Engineer: The target is a heme NO-binding domain-containing protein from Sphingomonadales: MKGFIFSELLLFMEEKQSALFVEEVIAAADLPNDAAFSRIGAYPTAYALLLVSAASKLSGIPAAALCEEFGTFLFGRFVVLYPDIMASYASAESMLEHVRGHIHEDMKVLYPDATPPEVTATSEDGDCIVEYRSHRPLAHIAFGLIRGCLEHFGDNRKIEWISRSESGDAATFRIAG

The starting minibinder is: MTEEEKIAKDKAFLKELLPEMEEELKNPELSKKNREALKRQIKIAKKLLKNASSKGENGYELFKRIIITDRFYGYDN

Computed backbone of the complex, before any changes:
């Protein structure tokens, strides 16, 4: 996972709680890099799980809820950072369909031998069914990202869990309204 | 925003990012896979900056998508 995601996770915790809370989370997580992230550096995904676990213990907020809130926060950050990309989509469904259609190709530009994550979106009678599968256990962050996407486009439908794996590497969501 | 202003913002973004990418190539802890991916990112960014024409618009959008995709789905070291 790239250092940008970790920097945004720490910013999320600071905005949600305080700078003091972030210092306590970093101390409790005791990461090998002391939470020193460069935005383009690559770091173990486990570091995010350790930061969230520490934040959950210190705040009393469930780790799953923190991950979902972080996903929604992070989508809002992408709207600020990449307004031209966001302006190219007319709806949440068009953005999800683009992710489905292009994620494999975009990954292969950098990683020719990659088996990219699978994200599918299928419309059924006004509902949208989203399937998530990845080498990473980030289904709760994916849930939060999709919720942020709906909010950005003024889509009043709700995202719901249909199923998820224990590890969080696979999930099915329903967008129903 | 005009097309010219959008292209100028995109060029400024790449000019800011490119030195950071080149500095990260000096990191001895980069995996072979992530080092090769970073080299590909740098090559694309340099090619976009060298193009004098405005035809790089789709290239900038594609590059930003690749960067965003790599942040979430890229490999650990």

Analyst: All structures and changes in binding here are predictions, not measurements.

Engineer: Should the Arg40Glu+Gly74Glu variant be considered a downgrade from the starting design?

Analyst: Yes, a large predicted downgrade, with no reliable pose. Arg40, in the binder's second helix, hydrogen-bonds to the backbone of target Leu110, while loop residue Gly74 bonds through its backbone to target Arg136. Glutamate cannot donate arginine's bond and may crowd the loop, but either substitution could be responsible.

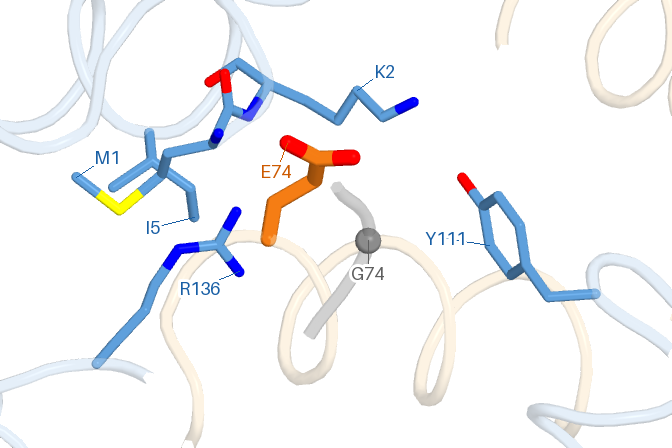
Gly74Glu overlaid on the earlier pose near target Lys2 and Arg136, with old side chains gray, new ones orange and target residues blue. In every panel, a dashed line is a polar contact in that particular model; only those that persist from model to model count as bonds in the text.

Engineer: Can Gln41Glu+Ile66Tyr be regarded as beneficial?

Analyst: No, it is predicted to be very detrimental. Both original residues touch target Leu110, and Ile66, in the third helix, also meets target Asp106 and Val109. The pose becomes uncertain; this largely hydrophobic patch may resist added charge or bulk.

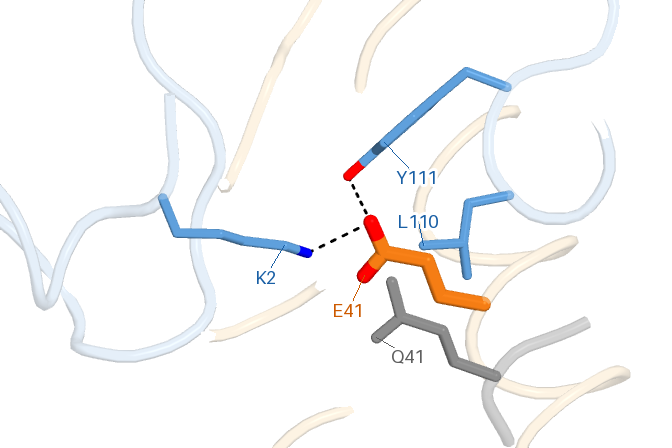
Gln41Glu with target Lys2, Leu110 and Tyr111.

Engineer: Does Phe13His+Asp76Gln reduce affinity?

Analyst: Yes, predicted affinity falls, and the placement is unclear. Phe13, in the first helix, makes no consistent target contact. Asp76, in the tail, hydrogen-bonds to target Met1 and Thr45 and pairs with target Arg136. Glutamine removes that charge, though histidine could also disturb the binder's fold.

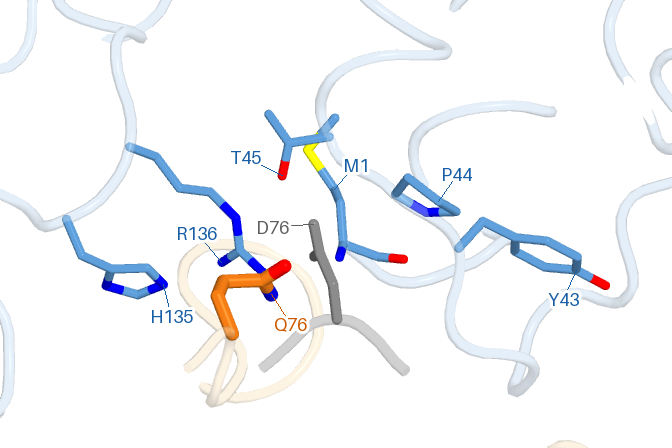
Asp76Gln overlaid on the earlier pose near target Met1, Thr45 and Arg136.

Engineer: Is Arg40His+Tyr75Met a step down?

Analyst: Yes, a steep one in the predictions, without a dependable pose. Histidine may be too short for Arg40's backbone bond, and methionine lacks the ring that the binder's tail lays against target Tyr111 and Ala114.

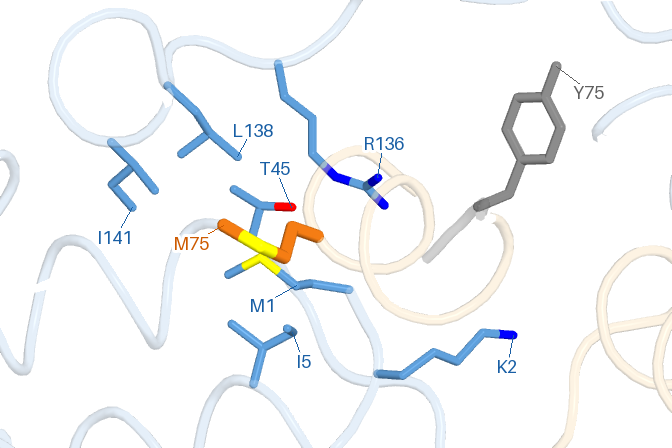
Tyr75Met overlaid on the earlier pose near target Met1, Ile5 and Arg136.

Engineer: Does Asp70Trp+Tyr75Thr help engagement?

Analyst: No, modelled binding suffers greatly, and no clear arrangement emerges. Asp70, in the third helix, forms a salt bridge with target Lys2 and a hydrogen bond with target Tyr111. Tryptophan removes the charge while threonine shortens the tail's packing group, so both may matter.

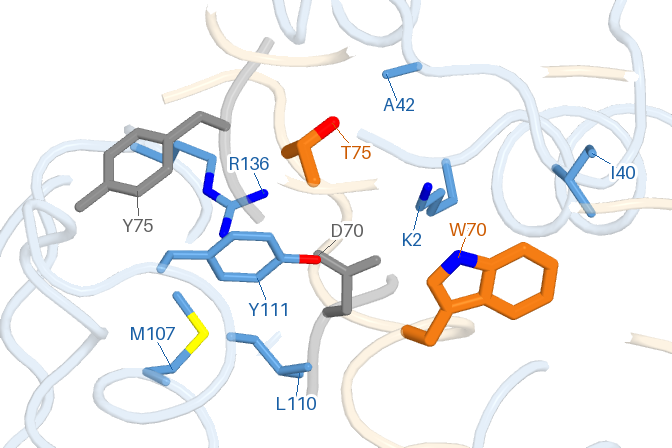
Asp70Trp+Tyr75Thr with target Lys2, Leu110 and Tyr111.

Engineer: Does Thr69Arg weaken binding?

Analyst: Yes, sharply, according to the prediction. Thr69 rests against target Met107 from the third helix. Arginine yields no trustworthy pose, suggesting that a long, charged side chain does not fit there.

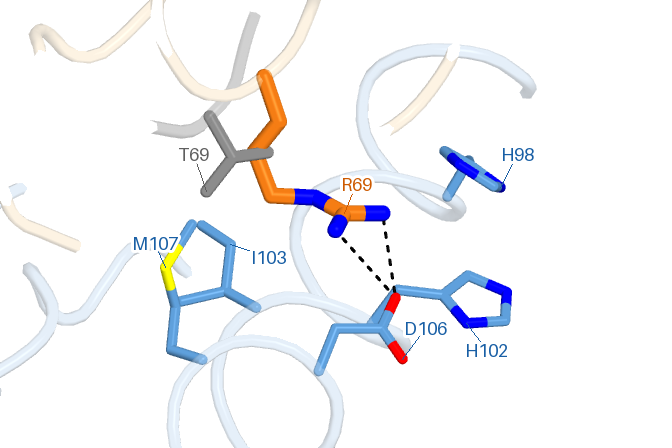
Thr69Arg with target Ile103, Asp106 and Met107.

Engineer: Should Ala37Gln count as a downgrade?

Analyst: Yes, a major computed downgrade. Ala37 presents just a methyl group from the second helix to target Leu110 and Tyr111. Glutamine leaves the placement unresolved, probably because the space is tight.

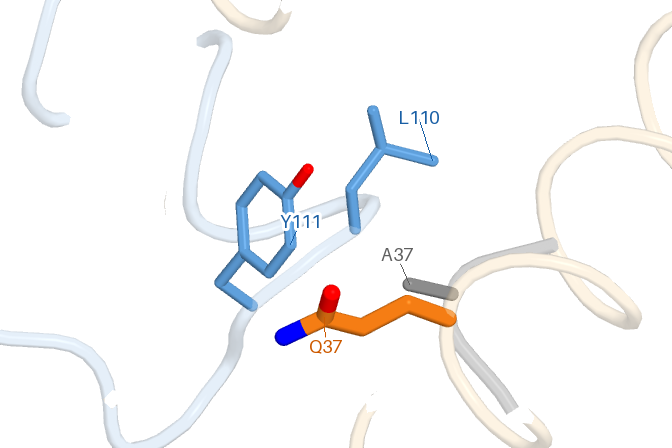
Ala37Gln with target Leu110 and Tyr111.

Engineer: Is Ala37Tyr+Gln41Asn beneficial?

Analyst: No, it is expected to be strongly detrimental, and the pose is again doubtful. Tyrosine adds still more bulk at binder position 37, while asparagine may fall short of target Leu110. Their effects cannot be separated.

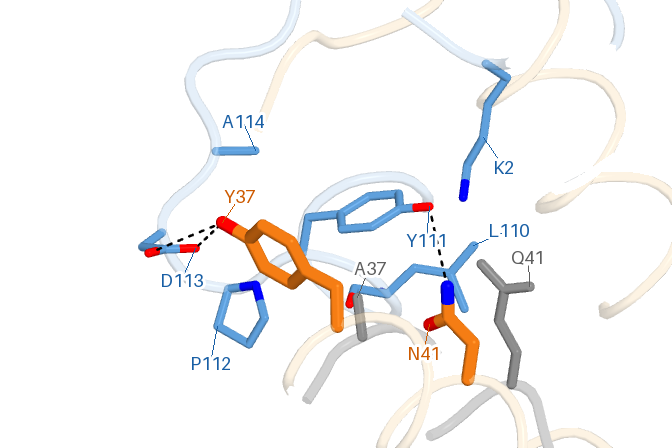
Ala37Tyr+Gln41Asn with target Leu110, Tyr111 and Pro112.

Engineer: Does Arg40His+Lys64Met lower affinity?

Analyst: Yes, the prediction is weaker, with no settled pose. Lys64, in the third helix, touches target Tyr82 and Ile85 and pairs with target Asp84. Methionine drops that charge, but shortening Arg40, which also packs against target Pro112, could equally explain the decline.

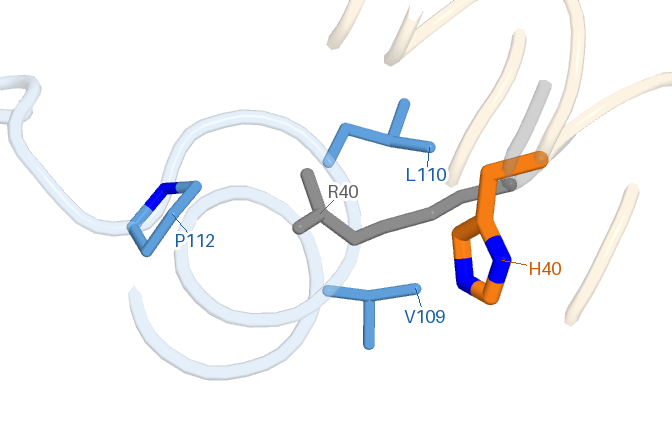
Arg40His with target Val109, Leu110 and Pro112.

Engineer: Is Asn34Asp a downgrade?

Analyst: Yes, a predicted downgrade. Asn34, in the second helix, hydrogen-bonds to target Tyr111. Aspartate keeps the size but trades a donor for a negative charge, which may be unwelcome. The pose is too uncertain to say more.

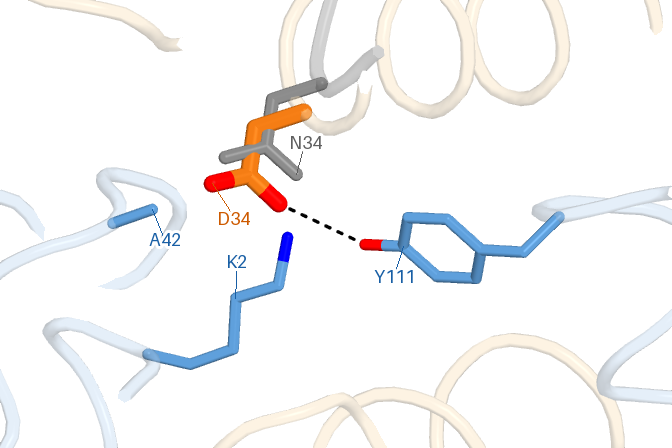
Asn34Asp with target Lys2, Ala42 and Tyr111.

Engineer: Can Ala37Asn+Leu62Tyr be considered helpful?

Analyst: No, it is modelled as very harmful, with no convincing pose. Leu62, in the third helix, only grazes target Asp106. Asparagine again enlarges the residue facing target Leu110 and Tyr111, consistent with crowding, although the new tyrosine may contribute.

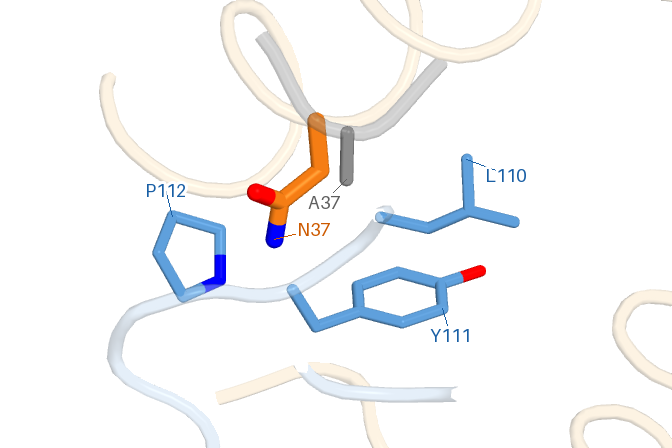
Ala37Asn with target Leu110, Tyr111 and Pro112.

Engineer: Does Ile68Leu reduce affinity?

Analyst: No, it raises predicted affinity, and this variant becomes the parent for further substitutions. Both side chains pack from the third helix onto target Phe78 and Tyr82. Leucine's different branching may suit those rings, and it generally favors helices. Elsewhere, binder Lys6 gains a salt bridge with target Asp84, while binder Phe72 leaves target Phe78.

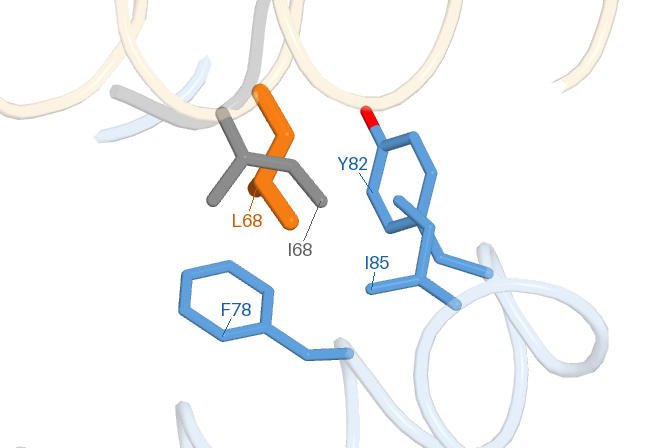
Ile68Leu with target Phe78, Tyr82 and Ile85.

Engineer: Is Leu68Asp a downgrade from that parent?

Analyst: Yes, a large computed one. Aspartate gains a hydrogen bond to target Tyr82 but loses target Phe78, and binder Lys64 no longer pairs with target Asp84. One polar bond apparently cannot repay placing a charge against this aromatic patch.

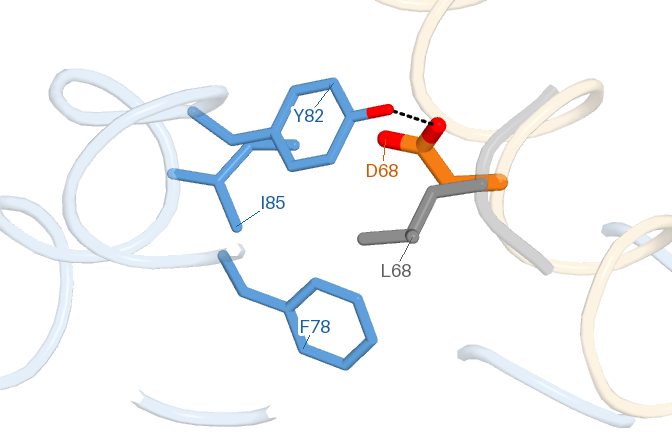
Leu68Asp with target Phe78, Tyr82 and Ile85.

Engineer: Does Tyr75Arg benefit the interaction?

Analyst: No, predicted binding deteriorates greatly. In the parent, Tyr75 lies against target Met107, Tyr111 and Ala114. Arginine gives no dependable pose. Together with the methionine and threonine variants, this suggests the site prefers an aromatic ring.

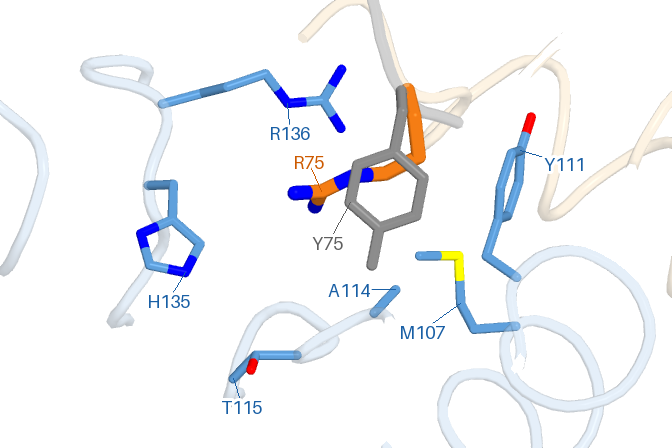
Tyr75Arg with target Met107, Tyr111 and Ala114.

Engineer: Does Lys64Arg+Tyr73His cost affinity?

Analyst: Yes, a great deal in the prediction, and the placement is unclear. Arginine preserves the charge facing target Asp84. Tyr73, ending the third helix, packs against target Ile103, Met107 and Pro117, where smaller, polar histidine may fit poorly. Neither substitution is tested alone.

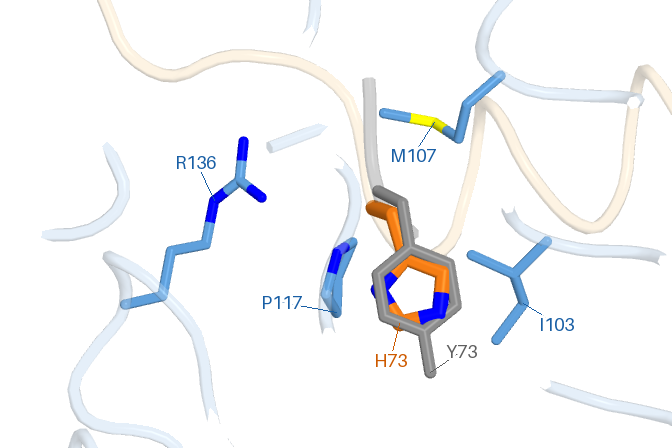
Tyr73His with target Ile103, Met107 and Pro117.

Engineer: Should Arg71Asp+Asp76Ala be seen as a downgrade?

Analyst: Yes, a severe predicted downgrade. At position 71 in the third helix, aspartate turns a like-charge approach to target Arg39 into a salt bridge, but loses target Lys2 and Ile5. Ala76 gives up the tail's bonds to target Met1, Thr45 and Arg136. The losses seem to outweigh the new charge pair.

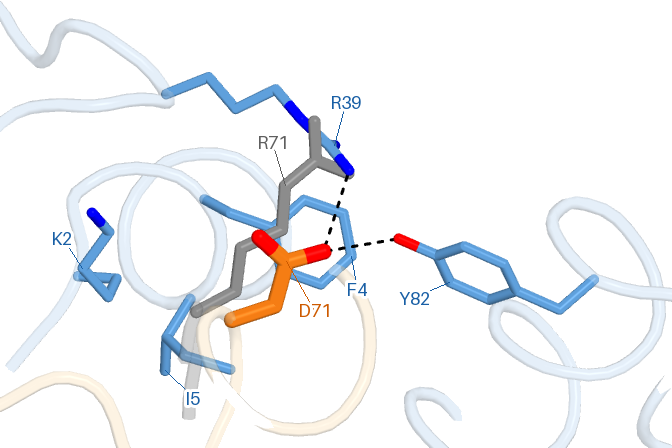
Arg71Asp with target Lys2, Phe4, Arg39 and Tyr82.

Engineer: Is Lys64Gln+Tyr73Phe beneficial?

Analyst: Yes, it is predicted to be beneficial and becomes the parent. Gln64 still touches target Tyr82 but gives up the salt bridge with target Asp84. Phe73 keeps target Ile103, Met107 and Pro117, and shedding the hydroxyl may suit those nonpolar neighbors, though the credit cannot be assigned. Binder Asn34 also loses its hydrogen bond, so that bond appears dispensable.

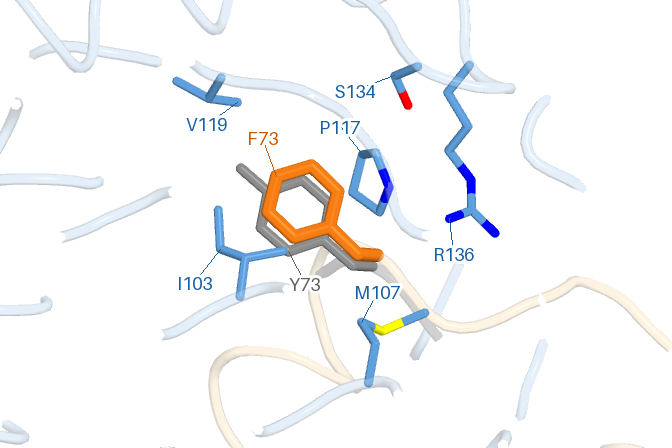
Tyr73Phe with target Ile103, Met107 and Pro117.

Engineer: Does Ile66Leu+Phe72Ile reduce affinity?

Analyst: No, computed affinity rises, and both substitutions are kept. Leu66 retains target Asp106, Val109 and Leu110. In the same helix, Phe72 reaches target Leu74, Leu138, Ile141 and Leu145 and makes a backbone bond to target Arg136, whereas Ile72 touches only target Phe78. Binder Leu68 gains target Ile85, and binder Arg71 loses target Lys2. These contacts do not readily explain the improvement.

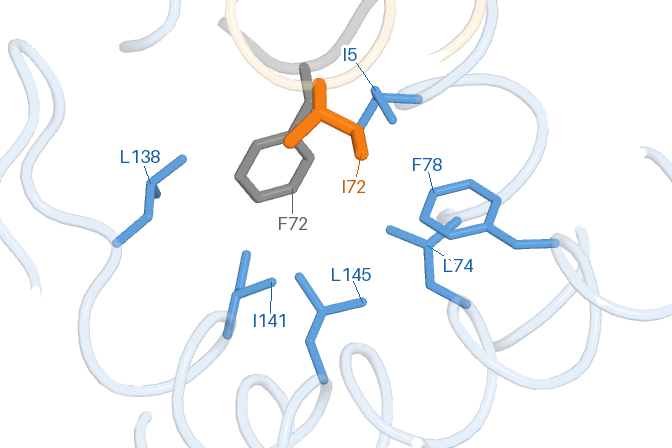
Phe72Ile with target Leu74, Phe78, Leu138 and Ile141.

Engineer: Which design is best overall?

Analyst: The one carrying Lys64Gln+Ile66Leu+Ile68Leu+Phe72Ile+Tyr73Phe, predicted to bind far better than the start, with a confidently modelled interface: MTEEEKIAKDKAFLKELLPEMEEELKNPELSKKNREALKRQIKIAKKLLKNASSKGENGYELFQRLILTDRIFGYDN

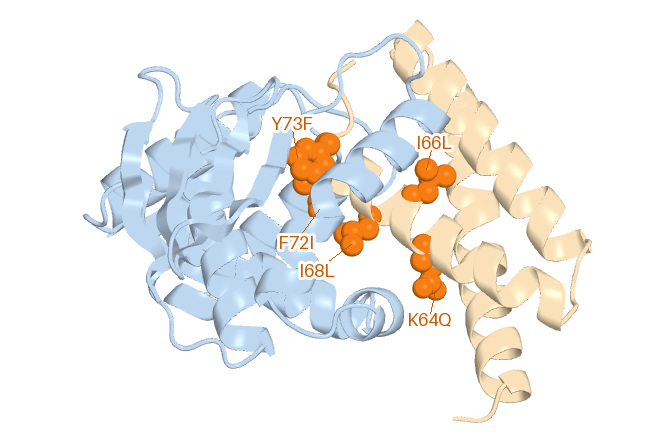
The final complex, with the target pale blue, the binder pale orange and changed side chains as orange spheres.

Engineer: What does this target want from a binder?

Analyst: The predictions favor a largely hydrophobic third helix: Leu66 against target Val109 and Leu110, Leu68 and Ile72 against target Phe78, and Phe73 against target Ile103, Met107 and Pro117. They favor small residues at binder positions 37 and 69, and aromatic Tyr75 beside target Tyr111.

The favored designs also keep Asp70 paired with target Lys2, Asp76 with target Thr45 and Arg136, and Arg40 at the backbone of target Leu110, although these binder residues are only changed alongside others. Position 64 can do without its charge. The predictions argue against bulk at binder position 37, aspartate at 34 or 68, and arginine at 69 or 75.